Side-chain replacements in a minibinder against GldH

The surface this binder covered on the gliding motility-associated lipoprotein GldH, from Sphingobacterium, included a greasy N-terminal helix, an extended loop with exposed nonpolar side chains and backbone, and a patch rich in aspartates. The binder was a three-helix protein of 81 residues. All structures and changes in binding described here were computed, not measured.

Target sequence: MKKLLLALAIGTASLVSFSSCTKEYVTNYLPGVSYYHPLAPGDWDRVSTGVFEAVISVPDLDDVYYEDGHVSVAIQFEDQTGTFHNIPSEKLFGFGYNAAYSVGKVFLTAENLSGNTPPKAMRVKIVLTDADVGN

Starting binder: SWRRILRRILLAMLSDDFLDYMTEVESKLRRAIMYYVKRGMVESSRFRRIHSLYMKVRRVKQFIRRNRERLLRWIYEHLPP

Modelled complex:
């Protein structure tokens, strides 16, 4: 606990520091960032028979990441620890999964291939990455 | 009661309003960084200062997000209201 409080104090104090500038050692201007978001079966909205949608708020997914970067999505089920499954996946334990994104939001779609129950509990990994300007 | 003052400061730093503010600051700095990058102006001292501030804001925000519950629990247990 003492190290956490000290780290917070040092980090916050650096925001208001008058130190002139950090020497250039920048090799990655916008490093990637990842998020985890738990989804329980009840967190899904049924939009038609066997088709479910979940909307995840990602405030850091701004116009820069939206226009110039990329959003990657993977899911990990509670009963299969150690594995993340990349999305989209057309057939994964009885479901088809897809992901989409817009500014501030990631949309997950799950289609139950043989029934009308939502997906089992999972956690979603969302990664925001930048790309250098190609054109 | 410096402990009461410390409690108020720490709670303000852990608030949703402060995290939202830092997200907006981070987004503005991200736009500024890309402005310089797209124009090849990455050798300027102004760019280095903007980038340094961006990384500091980002690191503090993520530290708060990761540790918010543990820090709140400690504050409640050790600092008077």
């Amino acid at each position: 606990m003492k190290k956490l409080l000290l780290a917070l104090a040092i980090g916050t104090a650096s925001l208001v520091s008058f130190s002139s500038c950090t020497k250039e050692y920048v090799t990655n201007y916008l490093p990637g960032v990842s998020y985890y978001h738990p989804l329980a079966p009840g967190d899904w909205d049924r939009v038609s028979t066997g088709v479910f949608e979940a909307v995840i708020s990602v405030p850091d997914l701004d116009d820069v990441y939206y226009e110039d970067g990329h959003v990657s999505v993977a899911i990990q089920f509670e009963d299969q620890t150690g594995t993340f499954h990349n999305i989209p996946s057309e057939k994964l334990f009885g479901f088809g999964y897809n992901a989409a994104y817009s500014v501030g939001k990631v949309f997950l779609t799950a289609e139950n291939l043989s029934g009308n129950t939502p997906p089992k509990a999972m956690r979603v990994k969302i990664v925001l990455t930048d790309a250098d300007v190609g054109n | 009661s410096w402990r009461r003052i410390l409690r108020r400061i720490l709670l303000a730093m852990l608030s949703d309003d402060f995290l939202d503010y830092m997200t907006e600051v981070e987004s503005k700095l991200r736009r500024a960084i890309m402005y310089y990058v797209k124009r090849g102006m990455v050798e300027s001292s102004r760019f280095r200062r903007i980038h340094s501030l961006y990384m500091k804001v980002r690191r503090v925000k993520q530290f708060i997000r990761r540790n918010r519950e543990r820090l709140l629990r400690w504050i409640y247990e050790h600092l008077p209201p």

Each candidate was built on the working design, meaning the best one so far, and compared with it. Replacements always refer to the binder.

The first candidate, R30T/I33V/F47E/M55E, was expected to hurt binding. Binder R30 had lain against target L30, V64 and Y65 while pairing with D62, and I33, F47 and M55 had covered target L30, Y29 and P31. No reliable complex emerged, plausibly because shorter or charged side chains suited this nonpolar surface poorly.

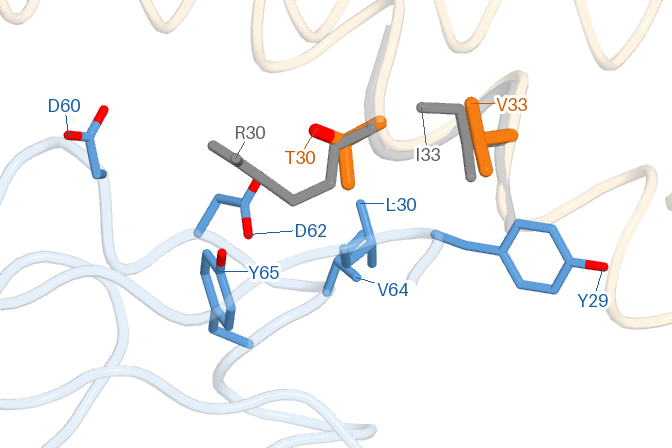
R30T and I33V laid onto the earlier pose near target L30, D62, V64 and Y65, with old side chains gray, new ones orange and target residues blue. Each close-up shows one of several predicted models, with close polar atoms joined by dashes; the text goes by what most predictions agree on, which may be fewer bonds.

M13V/M22L/T23Y/L71M was predicted to be neutral. The tyrosine at 23 kept the contact with target P59 and added D60, while positions 13 and 71 let go of target L8 and L5. Position 22 had no consistent contact either way. The working design stayed unchanged.

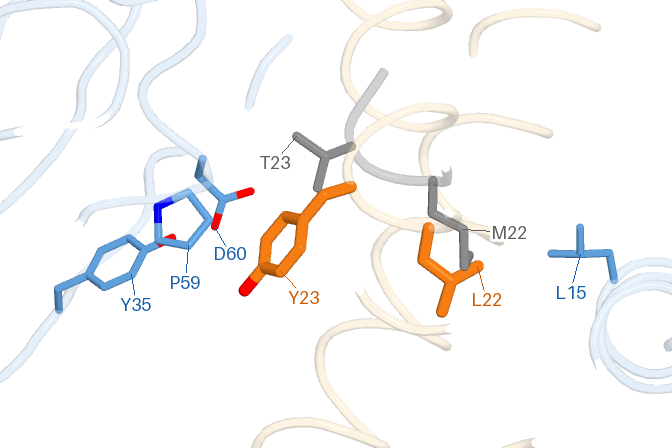
T23Y and M22L, with target L15, Y35, P59 and D60.

T23S/F47Y/H51Y/I64M was predicted to be beneficial and became the working design. In a shifted pose, binder Y47 left target Y29 to rest on V26 and hydrogen-bond to the T27 backbone. Binder Y51 kept the histidine's bond to the target Y29 backbone and added one to T27. Tyrosine offers both a ring and a hydroxyl, which probably suited this loop. However, binder S23 also gained a hydrogen bond to target D60, and M64 lost target L8, so the credit could not be divided.

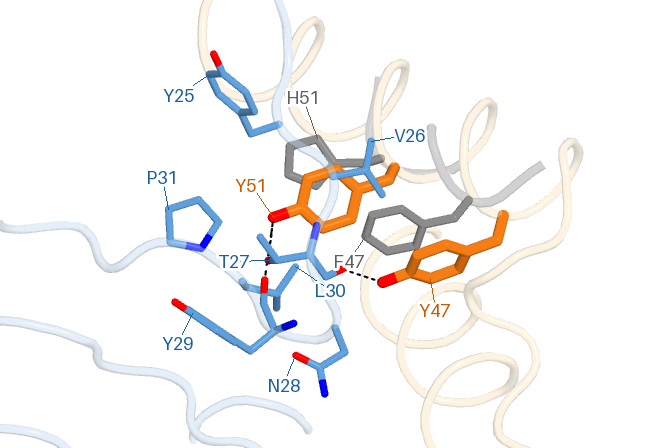
H51Y and F47Y beside target V26, T27 and Y29.

For R58Q/R59N, the predicted effect was neutral. Binder R58 had hydrogen-bonded to target Y65 and the backbone of P31 and G32, whereas glutamine only grazed P31 and V33. Position 59 lost its salt bridge to target E24. Neither arginine seemed essential, though the pair was not kept.

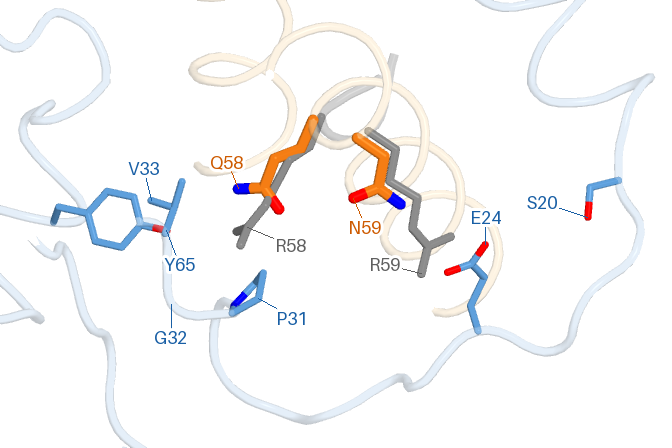
R58Q and R59N, with target E24, P31, G32 and Y65.

F18I/S27H/M34L/R58T was expected to hurt badly. Binder S27 had hydrogen-bonded to target D62, M34 had touched V64, and F18 had no regular partner. The binder could not be placed with confidence. Since the hydrogen bonds of binder R58 had just appeared dispensable, their loss alone was an unlikely explanation.

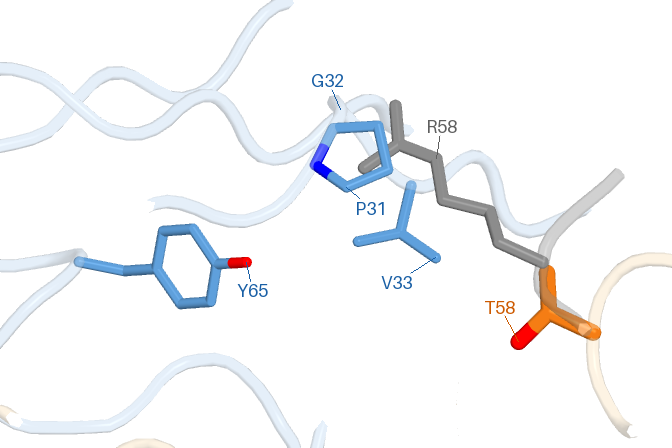
R58T near target P31, G32, V33 and Y65.

The combination S15G/E26V/R31M/K56N was predicted to be deleterious and gave no trustworthy pose. It removed an unfavorable charge, binder E26 near target D60, but also the arginine at 31 that had paired with target D63. Binder S15 and K56 had contributed little or no contact, so the lost salt bridge was one possible cause.

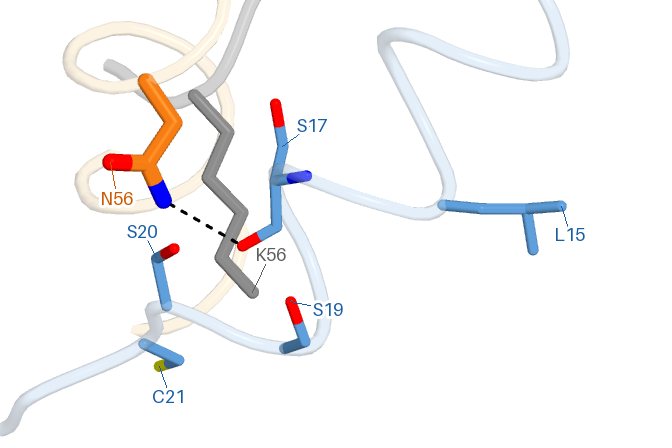
K56N near target S17, S19 and S20.

A strongly deleterious effect was predicted for R30Y/V37T/Y54I/R59K. The binding mode was uncertain, but tyrosine could not have reproduced the salt bridge from binder R30 to target D62. Binder Y54 and V37, which had rested on target L30 and N28, changed too, as did the partner of target E24.

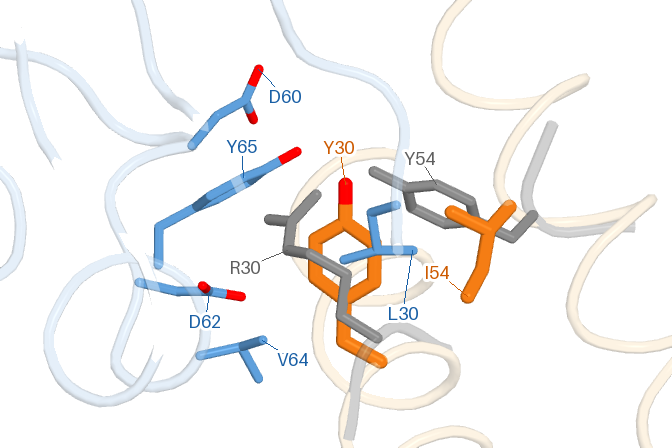
R30Y and Y54I laid onto the earlier pose, with target L30, D62, V64 and Y65.

M13Y/R31V was expected to hurt, and again the pose was unresolved. Binder M13 had no persistent contact by then, while R31 had paired with target D63. Losing that charge may have mattered, although the bulky new tyrosine could also have interfered.

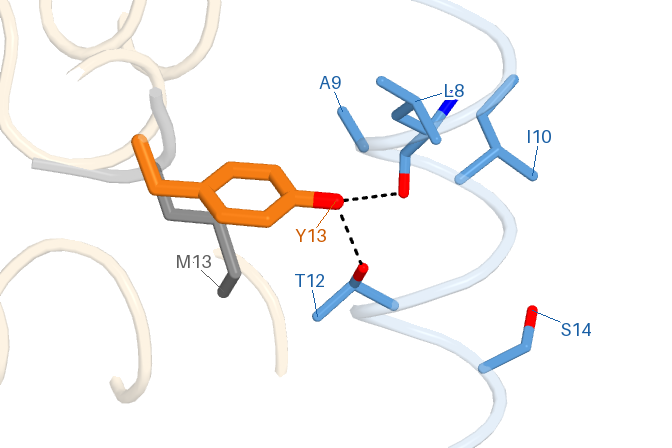
M13Y near target L8, A9, I10 and T12.

M13I/S23T/R58H was expected to help and was carried forward. The restored threonine at 23 traded a hydrogen bond for packing against target P59 and D60. Histidine at 58 stayed on target P31 without the arginine's hydrogen bonds, and position 13 remained out of steady contact. The pose moved, bringing binder R48 onto target V26, but the contacts did not clearly explain the gain.

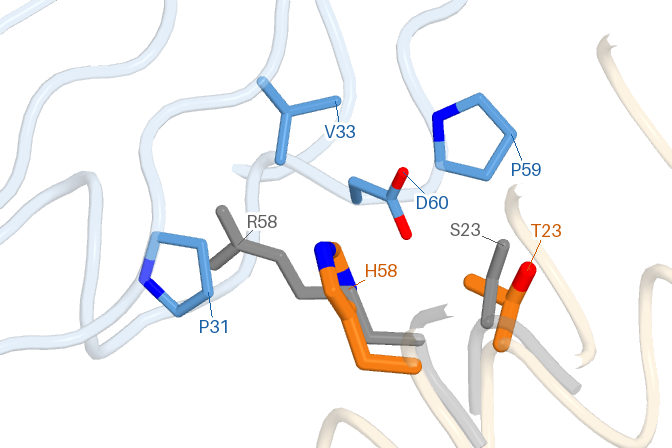
R58H and S23T, with the old binder laid onto the new pose beside target P31, V33, P59 and D60.

The pair E26G/M34R was predicted to be strongly beneficial and gave the next working design. Glycine removed the negative charge beside target D60. Arginine at 34 kept the methionine's packing on target V64 and D68, and its charged tip formed salt bridges with D68 and D130. Both replacements made electrostatic sense against an acidic patch, though neither was tested alone. The binder also resettled, with its F18 on target L5 and L6 and its Y21 on target K2.

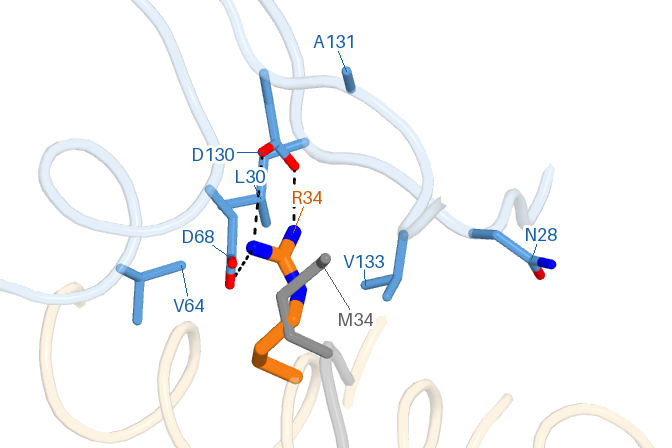
M34R among target V64, D68 and D130.

V25E/Y51F/L53H/K56R was expected to hurt considerably. Binder F51 still touched target V26 and T27, but without a hydroxyl it made neither of the tyrosine's hydrogen bonds. Binder E25 lost target L6, R56 left I10, and H53 lost a marginal contact with I10. The pose shifted and binder Y21 came off the target helix, suggesting damage at both the helix and the loop.

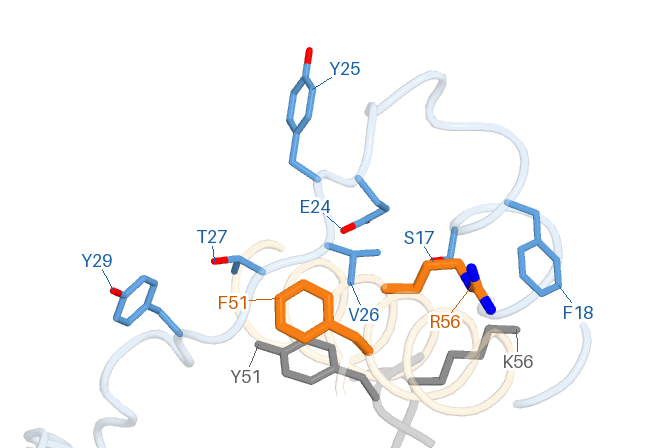
Y51F and K56R, with target S17, F18, V26, T27 and Y29.

I9V/Y47M/Y51E/L53N was predicted to be highly deleterious, and no dependable complex was obtained. Binder I9 and L53 had only brushed the target helix. The likelier cause was removing both tyrosines that had covered target V26 and hydrogen-bonded to its loop.

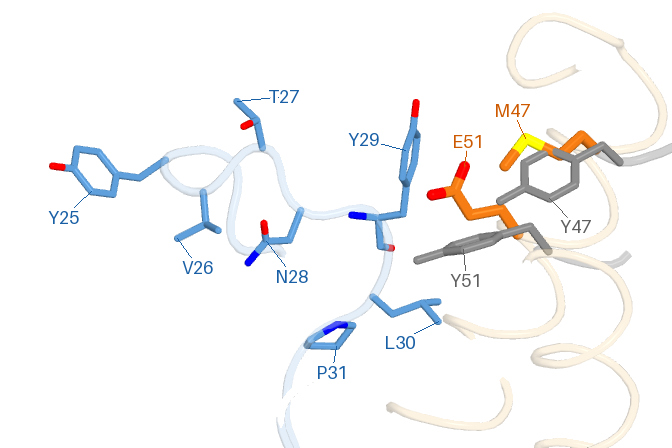
Y51E and Y47M beside target V26, T27 and Y29.

With S27H/I33M/V57S, binding was expected to be hurt severely. Histidine at 27 lost the serine's hydrogen bond to target D62, and the small, polar serine at 57 lost target I10. Binder M33 still reached target L30. As the pose moved, binder F18, Y21 and M22 gave up contacts with the target helix. Both candidates carrying S27H fared very poorly, hinting that the small hydroxyl side chain fitted better.

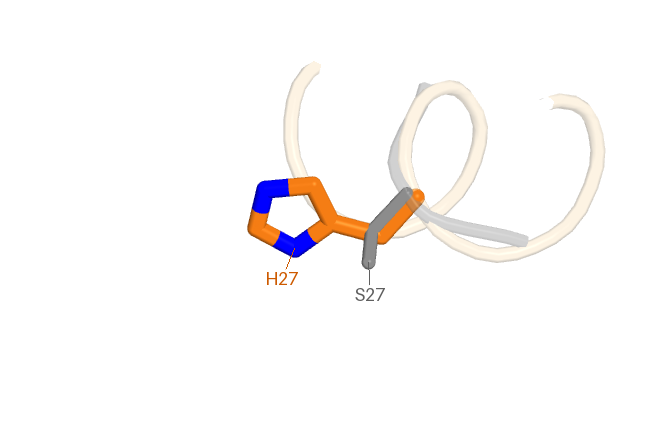
S27H with the old binder laid onto the new pose, where no target residue is close enough to be drawn.

Y21R/R34M/Y51W was predicted to be very deleterious. It altered contacts in all three regions: binder Y21 on target K2 and L6, R34 at the aspartates, and Y51 on the loop. Arginine near target K2 risked repulsion, and tryptophan lacks tyrosine's hydroxyl, but without a credible pose these remained guesses.

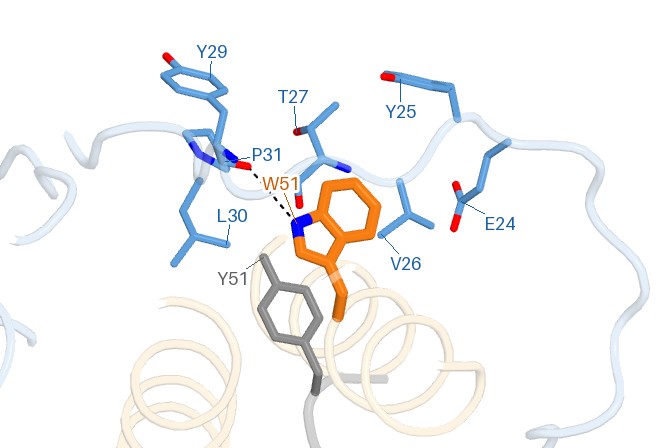
Y51W near target V26, T27 and Y29.

R34V/K56S/H58L/R59D was likewise expected to hurt greatly, with no well-defined complex. Valine at 34 could not pair with target D68 or D130, and aspartate at 59 put a negative charge where arginine had met target E24. The side chains resting on target I10, P31 and V33 changed as well.

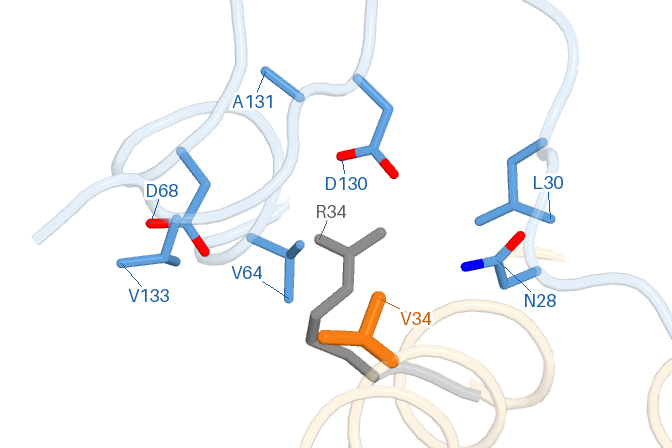
R34V near target V64, D68 and D130.

G26E/Y47F/Y51H, which restored three starting residues, was predicted to be deleterious. Binder E26 again sat close to target D60, and binder R30 lost its salt bridge to that aspartate. The rings at 47 and 51 moved from target V26 to Y29 and lost their hydrogen bonds to T27, although histidine kept the one to the Y29 backbone. This supported the three earlier replacements as a group.

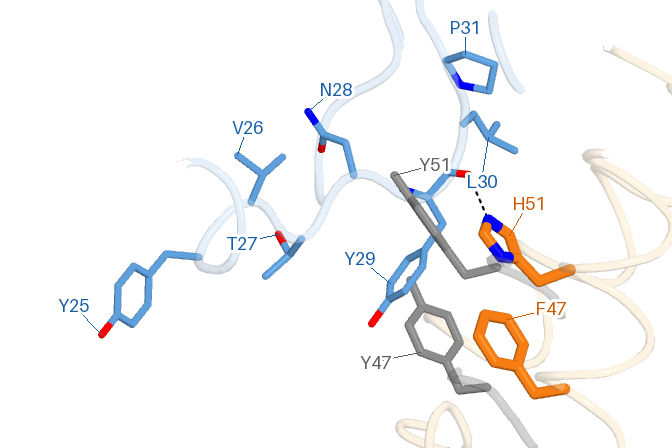
Y51H and Y47F beside target V26, T27 and Y29.

D17E/R34M/Y51H/R59N was expected to hurt. Methionine at 34 still lay on target V64 and D68 but made no salt bridges, suggesting that arginine's advantage there was its charge. Binder H51 retained only the bond to the target Y29 backbone, while positions 17 and 59 lost their pairings with target K2 and E24.

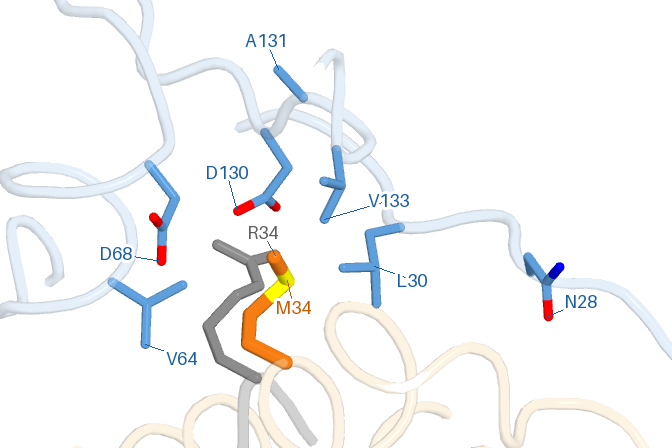
R34M with target V64, D68 and D130.

The best design overall was therefore the one produced by E26G/M34R. It differed from the start by M13I/E26G/M34R/F47Y/H51Y/R58H/I64M, had a confidently modelled interface, and was predicted to bind far better.

Final binder: SWRRILRRILLAILSDDFLDYMTEVGSKLRRAIRYYVKRGMVESSRYRRIYSLYMKVHRVKQFMRRNRERLLRWIYEHLPP

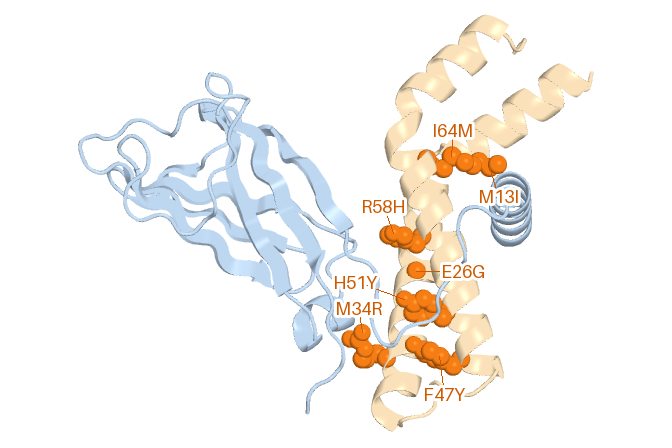
The whole final complex, with the target pale blue, the binder pale orange and side chains that differ from the start as orange spheres.

Although replacements were only ever tested in groups, the predictions favored a consistent pattern. At the target's acidic patch, they favored arginines at binder 30, 31 and 34, meeting target D60, D62, D63, D68 and D130, with a serine at 27 and no negative charge at 26. On the target loop from V26 to P31, they favored tyrosines at binder 47 and 51 for combined packing and hydrogen bonding, with I33, Y54 and M55 covering target L30 and P31. Against target L5, L6 and I10, they favored hydrophobic or aromatic side chains at binder 18, 21, 22, 25 and 57. Binder positions 23, 58 and 59 tolerated some variation. The changes to avoid, going by these predictions, were stripping positive charge from the face opposite the aspartates, replacing the loop-binding tyrosines, and putting polar or charged groups where the binder covered nonpolar surface.